The target is a clan AA aspartic protease from Cytophagia, a member of a family of enzymes that cut proteins using catalytic aspartates; the sequence shown may be only one domain of it. The binder is a nanobody, a single antibody domain of 112 residues. Structures and gains or losses in binding alike come from computation, not from measurement.

Target sequence: MAQIYSFIRESDEDLIVISAQIGNSIVEMVLDTGASHTFIDFGILIKEGYRLSDSKGLVAVETANGVIYANKFEISGIAALGIKKQGFELTSYLFDDPQGEYRGVIGLDFLIDAEICINLKTNTLKRL

Starting binder sequence: EVQLVESGGGLVQAGGSLRLSCVASGIILEYYSMAWYRQPPGNERDWVATILRSRTQYADSVKGRFTVSRDNAKNTLYLQMNSLEPEDTATYYCWDNLLGIWGQGTLVTVSS

Co-folded model of the target and the binder:
Amino acid sequence: MAQIYSFIRESDEDLIVISAQIGNSIVEMVLDTGASHTFIDFGILIKEGYRLSDSKGLVAVETANGVIYANKFEISGIAALGIKKQGFELTSYLFDDPQGEYRGVIGLDFLIDAEICINLKTNTLKRL
Amino acid sequence: EVQLVESGGGLVQAGGSLRLSCVASGIILEYYSMAWYRQPPGNERDWVATILRSRTQYADSVKGRFTVSRDNAKNTLYLQMNSLEPEDTATYYCWDNLLGIWGQGTLVTVSS
């Protein structure tokens, strides 16, 4: 069976938006192949029972304003694009934007073993 | 266990309408990105429409004729198909766009 996912992109100025499940929370996330690390708003982690004291340390993250340091968390489960991972290490800033359209970024660390093809003409993503 | 069961397919004349249903179990459909795909005879599955919360997106070939919606109380996804054309003949599939789970499909045949 072909695995063909669709993503939300309403205009040429919009990013690729997909649904992801973090524990029991289902959130919209940007699919970003330019990101080495997956990120989630800290408010989602709080909702899922994590606290800052659960941080496994810091990781350096490149941003438009230089390098910043984000906290690492090992979460029990994350799913997107038919990929399920347990014991997944992701990062979080200590800020939360519950009014934002997107609550995080899916990066290359989530996709490491996947073969994907993105079609911007049809707003679809095929997993091979 | 997540299951998706489509129904509402059948034979319809060109210009007619049909409403397809997809009843979900094992998930609360309201929270998931859901989609409809179709497989014309002898062809691959093509994307038709996606719903993500309140946002919807359609393939160009069905835009203006098809509407995706859901009834959260019934845990059911719908595809309203209007102004049907013979080229719409296909098996229609409900798809969980997060978990990657297919329904079994429902056949729509549009006669000229």

Residues are numbered sequentially along each chain as shown. The site on the target is an edge of strands and loops: its first ten residues, the strand around Ser19 to Glu28, the stretch from Ala79 to Lys84, and Thr124. It mixes greasy side chains (Ile4, Ile8, Ile26, Ala79) with acidic ones (Glu28, Glu101) and exposed backbone. In the starting model, the binder's Trp95 lies along target residues Gln3 to Tyr5, its Leu98 sits among Ser19, Ala20, Gln21 and Ala79, and its Arg53 and Arg55 face the acids. This design is the first baseline.

## Trial 1: positions 97 and 99

Problem: Up, down or flat: where does predicted binding go after asparagine 97 to aspartate and leucine 99 to asparagine, both in CDR3?

Solution: Down, and by a large margin in the prediction; the baseline stays. Asn97 hydrogen-bonds to the side chain and backbone of target Ser6, and Asp97 keeps both bonds. Leu99 makes light contact with target Tyr5, Gln21, Gly82 and Lys84, while Asn99 holds no lasting contact. A likely reason is the loss of a nonpolar side chain at 99, but the trial cannot separate the two substitutions.

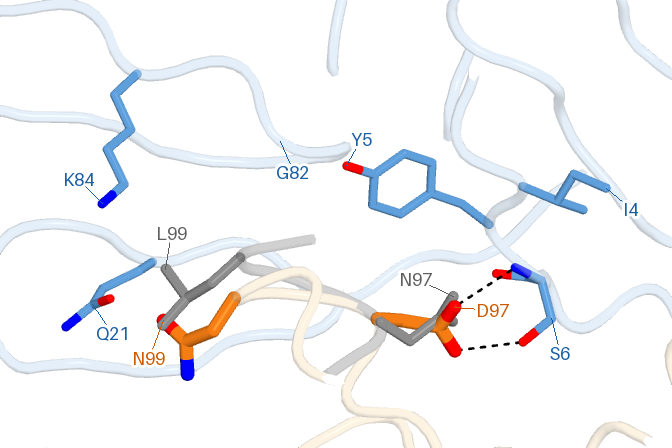
Asparagine 97 to aspartate and leucine 99 to asparagine, old side chains in gray and new ones in orange, near target Ile4, Tyr5, Ser6, Gln21, Gly82 and Lys84 in blue. Each close-up shows one of several predicted models, with close polar atoms joined by dashes; the text goes by what most predictions agree on, which may be fewer bonds.

## Trial 2: positions 33 and 100

Problem: Explain how serine 33 to leucine (CDR1) with glycine 100 to arginine (CDR3) changes predicted binding to the target.

Solution: It erodes predicted binding badly, and the baseline stays. In the baseline, Ser33 grazes target Ser19, and Gly100 lies close to target Gln3, Tyr5 and Gly82. The double variant has no reliably modelled placement, so there are no new contacts to read. Both substitutions put a much larger side chain at a close-fitting spot, which may be the trouble, though either could be responsible.

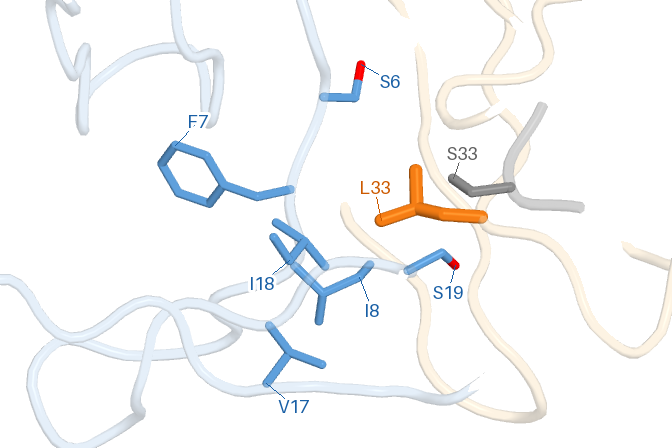
Serine 33 to leucine, near target Ser6, Phe7, Ile8, Val17, Ile18 and Ser19.

## Trial 3: positions 52 and 98

Problem: Do leucine 52 to tryptophan (CDR2) and leucine 98 to asparagine (CDR3) together strengthen the binder's predicted hold on the target?

Solution: No, predicted binding gets much weaker, and the baseline stays. Leu52 rests against target Ile8 and Glu28. Leu98 nestles among Ser19, Ala20, Gln21 and Ala79, while its backbone pairs with that of Leu81 and Gly82. The variant's pose is too uncertain to show what replaces these contacts. Polar asparagine probably suits the greasy spot at 98 poorly; the share owed to Trp52 is unknown.

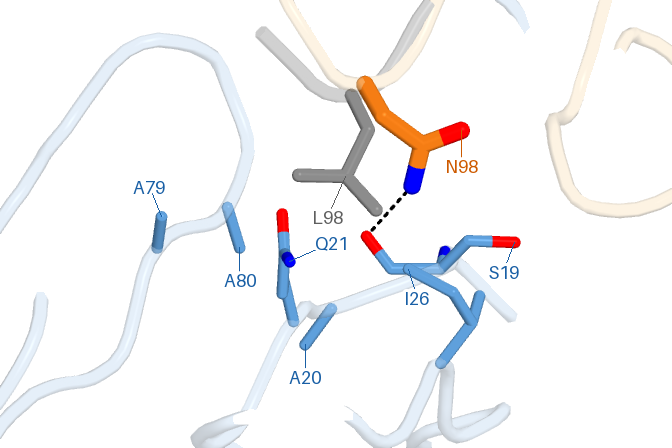
Leucine 98 to asparagine, near target Ser19, Ala20, Gln21, Ile26, Ala79 and Ala80.

## Trial 4: position 99

Problem: Does the leucine 99 to valine variant still hold onto the target as well as before, by prediction?

Solution: No, it is predicted to hold on less well, a plain drop, so the baseline stays. Leu99 touches its target neighbors only lightly, and Val99 actually settles against Lys84. Elsewhere, the binder's Tyr32 loses its hydrogen bond to target Gln21, and its Trp47 gains contact with Thr122. Valine's shorter side chain may cover less surface, but the contacts do not clearly account for the drop.

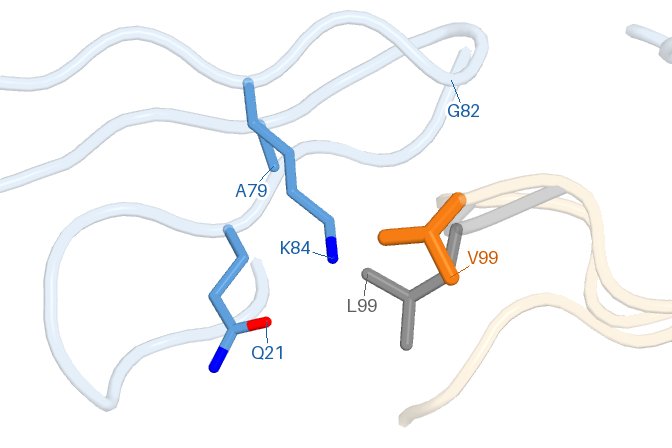
Leucine 99 to valine, near target Gln21, Ala79, Gly82 and Lys84.

## Trial 5: position 100

Problem: Say whether glycine 100 to methionine hurts or helps the binder's predicted binding to the target.

Solution: Hurts, and severely, according to the prediction; the baseline stays. Gly100 has no side chain and sits right beside target Gln3, Tyr5 and Gly82. With methionine, the model no longer finds a dependable pose. The likeliest reading is that there is little room here for a long side chain, and this time no second substitution shares the blame.

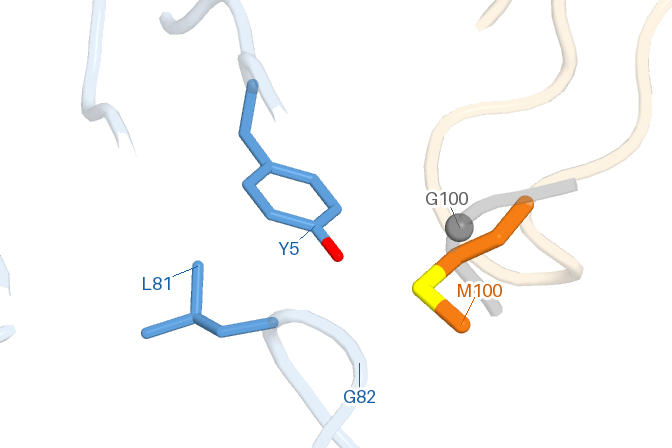
Glycine 100 to methionine, near target Tyr5, Leu81 and Gly82.

## Trial 6: position 32

Problem: Tyrosine 32 to serine, in CDR1: is predicted binding up, down or flat?

Solution: Down, plainly, in the model's judgment, and the baseline stays. Tyr32 lies against target Ile26 and hydrogen-bonds to Gln21. Ser32 only brushes Ser19 and Ile26. Arg55 of the binder picks up a salt bridge with Glu28, yet that does not make up the difference. The loss of a broad aromatic surface over Ile26 is a probable cause.

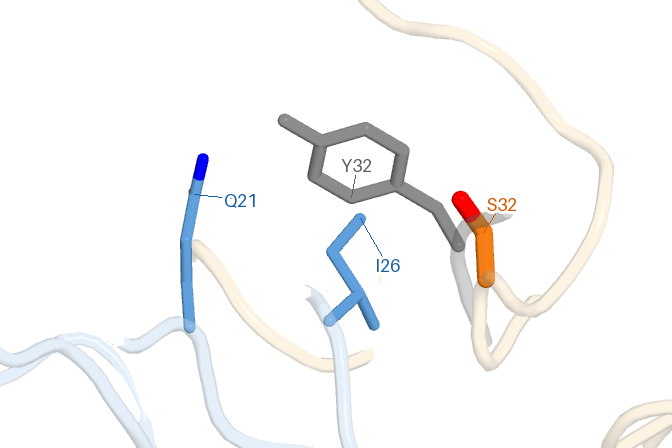
Tyrosine 32 to serine, near target Gln21 and Ile26.

## Trial 7: position 53

Problem: How does arginine 53 to serine, in CDR2, change predicted binding to the target?

Solution: It boosts predicted binding, a plain gain, and the variant becomes the new baseline. Arg53 forms a salt bridge with target Glu28; Ser53 merely grazes that residue. However, the binder's Arg55 now pairs with Glu28 as well as Glu101. Presumably one arginine is enough to answer this acid, making the second dispensable. The gain comes even though Tyr32 loses its bond to Gln21 and Asn97 its contact with Tyr5.

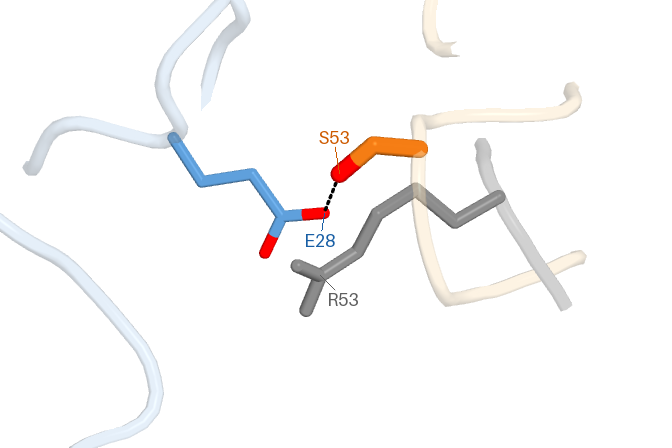
Arginine 53 to serine, near target Glu28.

## Trial 8: position 52

Problem: Does leucine 52 to glycine strengthen the predicted binding of the binder to the target?

Solution: No, predicted binding gets weaker, plainly so, and the baseline stays with Ser53 and Leu52. Leu52 covers target Ile8 and Glu28, whereas Gly52 has no side chain to offer and keeps no stable contact. Nearby, Arg55 loses its salt bridge with Glu28, and Gln57 its hydrogen bond to the backbone of Phe7. The simplest inference is that this position needs a side chain to cover the target.

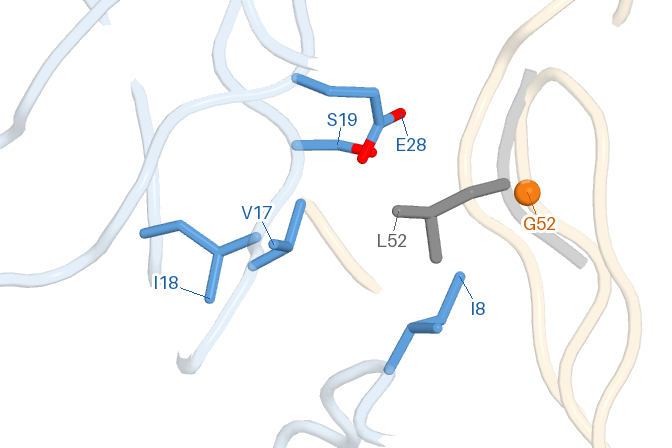
Leucine 52 to glycine, near target Ile8, Val17, Ile18, Ser19 and Glu28.

## Trial 9: position 55

Problem: With arginine 55 to proline, does the variant still hold onto the target as well as the baseline, by prediction?

Solution: No, it is expected to hold on far less well, and the baseline stays. Arg55 rests on target Ile8 and forms salt bridges with Glu28 and Glu101. Proline carries no charge to answer those acids, which probably matters all the more now that Arg53 is gone. The variant's own pose is unreliable, so its contacts cannot confirm this.

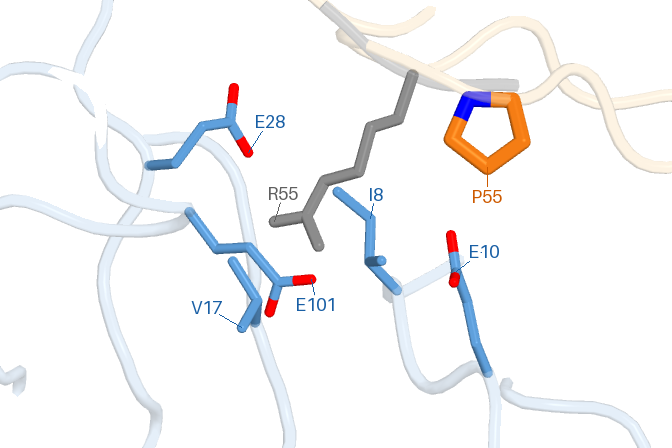
Arginine 55 to proline, near target Ile8, Glu10, Val17, Glu28 and Glu101.

## Trial 10: positions 97 and 99 again

Problem: Say whether asparagine 97 to aspartate with leucine 99 to threonine hurts or helps the binder's predicted binding.

Solution: Hurts, with a large predicted loss; the baseline stays. Here Asn97 holds the side chain and backbone of target Ser6, and Leu99 now lies against Lys84. No trustworthy pose emerges for the variant. Threonine is smaller and more polar than leucine, so it may cover Lys84 less well, but Asp97 could equally be at fault.

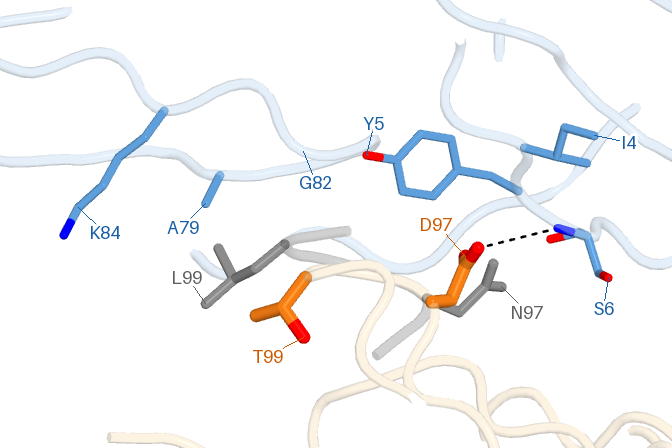
Asparagine 97 to aspartate and leucine 99 to threonine, near target Ile4, Tyr5, Ser6, Ala79, Gly82 and Lys84.

## Trial 11: positions 55 and 98

Problem: Up, down or flat: what is predicted for binding after arginine 55 to aspartate and leucine 98 to glutamine?

Solution: Down, steeply, by prediction, and the baseline stays. Arg55 pairs with target Glu28 and Glu101, and Leu98 fills the greasy spot by Ala79. Aspartate would set a negative charge facing negative charges, and glutamine would bring polarity where leucine brings none. Either is a plausible cause; without a firm pose, the two cannot be told apart.

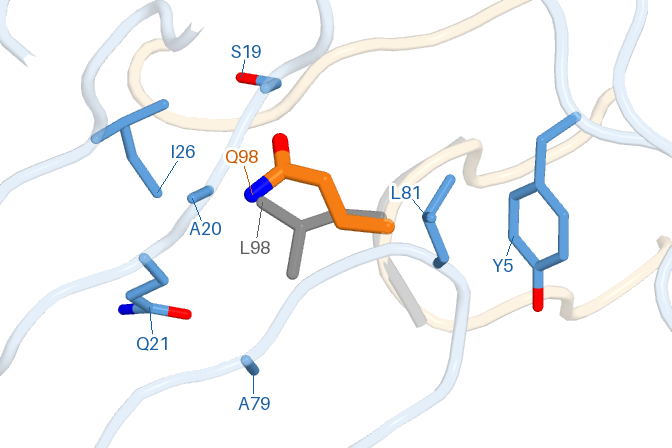
Leucine 98 to glutamine, laid onto the earlier design's pose, near target Tyr5, Ser19, Ala20, Gln21, Ile26, Ala79 and Leu81.

## Trial 12: positions 31 and 97

Problem: Explain briefly how tyrosine 31 to serine (CDR1) and asparagine 97 to arginine (CDR3) change predicted binding to the target.

Solution: Together they erode predicted binding heavily, so the baseline stays. Tyr31 has only slight contact with target Ile26, while Asn97 hydrogen-bonds to Ser6 twice over. The variant's placement is not dependable. Arginine is far bulkier than asparagine and charged, so it may not fit beside Ser6, but this pair alone does not prove it.

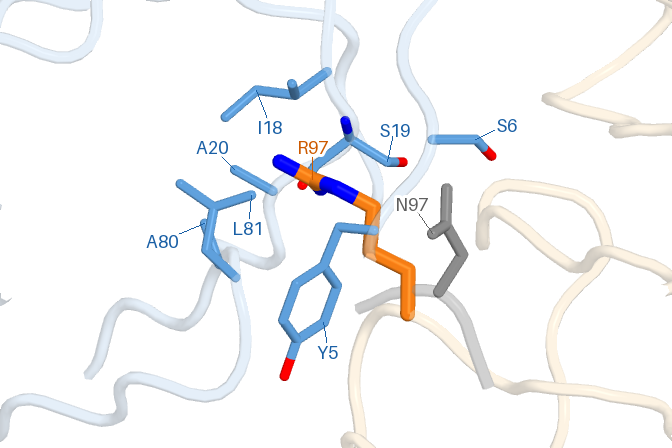
Asparagine 97 to arginine, laid onto the earlier design's pose, near target Tyr5, Ser6, Ile18, Ser19, Ala20, Ala80 and Leu81.

## Trial 13: position 31

Problem: Does tyrosine 31 to serine, made alone, strengthen the binder's predicted binding to the target?

Solution: Yes, it plainly strengthens predicted binding and becomes the new baseline. Ser31 touches target Ile26 as lightly as Tyr31 does. Elsewhere, Thr50 gains contact with Ile8 and Leu52 with Val17, while Arg55 leaves Ile8 and Gln57 loses its bond to the Phe7 backbone. These shifts point both ways and do not explain the gain. The result does suggest that Arg97 is what sinks the previous pair.

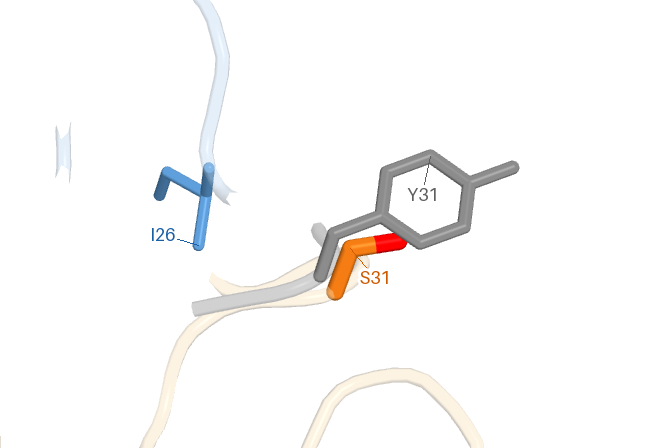
Tyrosine 31 to serine, near target Ile26.

## Trial 14: positions 52 and 98 again

Problem: Does the variant with leucine 52 to tyrosine and leucine 98 to isoleucine hold onto the target as well as before, by prediction?

Solution: Yes, and even better: the prediction shows a plain gain, and the variant becomes the new baseline. Leu52 touches target Ile8, Val17 and Glu28; Tyr52 instead hydrogen-bonds to Ser6 and to the backbone of Ser6 and Phe7, and covers Phe7 and Ile8. Ile98 stays nonpolar, keeps the backbone pairing with Leu81 and Gly82, and reaches Ile26. Arg55 trades Glu28 for Glu10. Tyrosine's mix of aromatic and polar character likely helps, but the credit is shared.

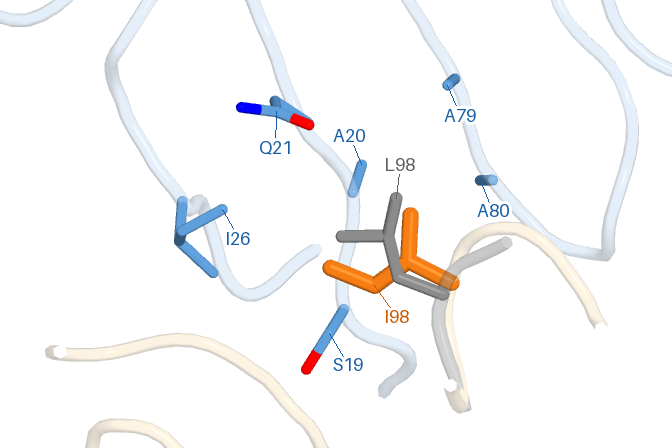
Leucine 98 to isoleucine, near target Ser19, Ala20, Gln21, Ile26, Ala79 and Ala80.

## Trial 15: positions 52 and 99

Problem: Do tyrosine 52 to lysine and leucine 99 to glutamate hurt or help the binder's predicted binding?

Solution: They hurt it, by a large predicted margin, and the baseline stays. Both newcomers find opposite charges: Lys52 pairs with target Glu28, and Glu99 with Lys84. But Tyr52's contacts with Ser6, Phe7 and Ile8 go, as do the hydrogen bonds from the binder's Ser53 and Ser54 to Glu28. The new charge pairs apparently do not repay those losses, though the pair leaves each share unclear.

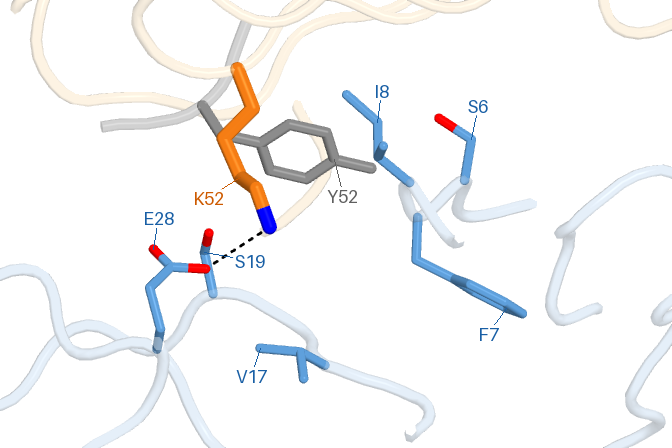
Tyrosine 52 to lysine, near target Ser6, Phe7, Ile8, Val17, Ser19 and Glu28.

## Trial 16: positions 53 and 99

Problem: Serine 53 to arginine with leucine 99 to phenylalanine: does predicted binding go up, down or stay flat?

Solution: Down, far down, in the prediction, and the baseline stays. Arg53 regains a salt bridge with target Glu28 and bonds to the Ile26 backbone, and Phe99 spreads over Gln21, Ala79 and Lys84. Yet Tyr52 loses its hydrogen bonds to Ser6, and Ser31 its contact with Ile26. Perhaps the bulkier side chains disturb their neighbors; neither can be singled out.

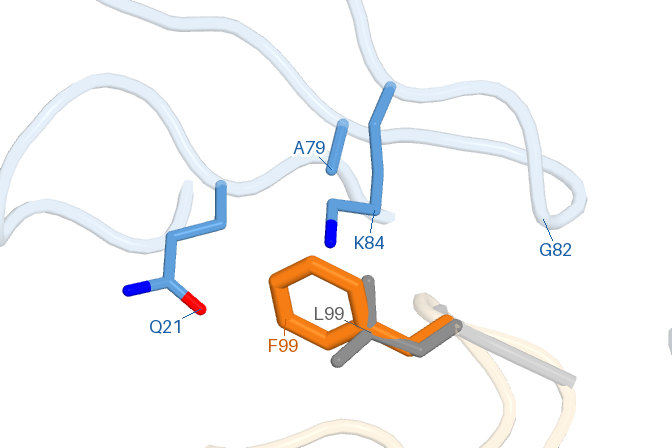
Leucine 99 to phenylalanine, near target Gln21, Ala79, Gly82 and Lys84.

## The final design

The overall best is the baseline from trial 14, carrying Ser31, Tyr52, Ser53 and Ile98. It is predicted to bind far better than the starting design, with a confidently modelled interface.

Final binder sequence: EVQLVESGGGLVQAGGSLRLSCVASGIILESYSMAWYRQPPGNERDWVATIYSSRTQYADSVKGRFTVSRDNAKNTLYLQMNSLEPEDTATYYCWDNILGIWGQGTLVTVSS

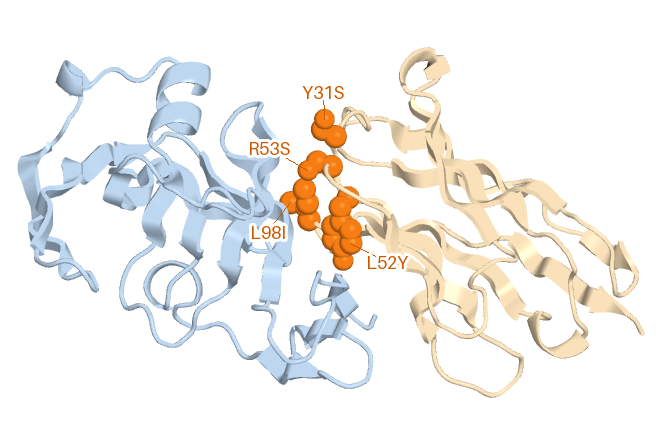
The whole final complex, target in pale blue and binder in pale orange, with the side chains that differ from the start as orange spheres.

## What this target wants from a binder

The predictions favor a nonpolar side chain at 98, leucine or isoleucine, against Ser19 and Ala79; the polar replacements fail, though always in company. They favor leucine at 99: valine alone is worse, and every other replacement loses within a pair. Position 100 should stay glycine, since methionine alone is very costly.

Asparagine at 97 suits Ser6, and arginine there looks harmful; the case against aspartate is less certain. At 52 the target rewards a side chain that covers Ile8, with tyrosine the best seen, although its gain is shared with Ile98. Tyrosine at 32 is worth keeping over Ile26, while serine does better than tyrosine at 31.

For the acidic patch, one arginine at 55 is favored, with serine at 53. Trp95, Tyr37 and Trp102 also hold the target's first residues in the model, but no trial tests them. What to avoid is bulk at 100, polarity at 98, loss of the positive charge at 55, and new charge pairs bought at the expense of Tyr52's contacts.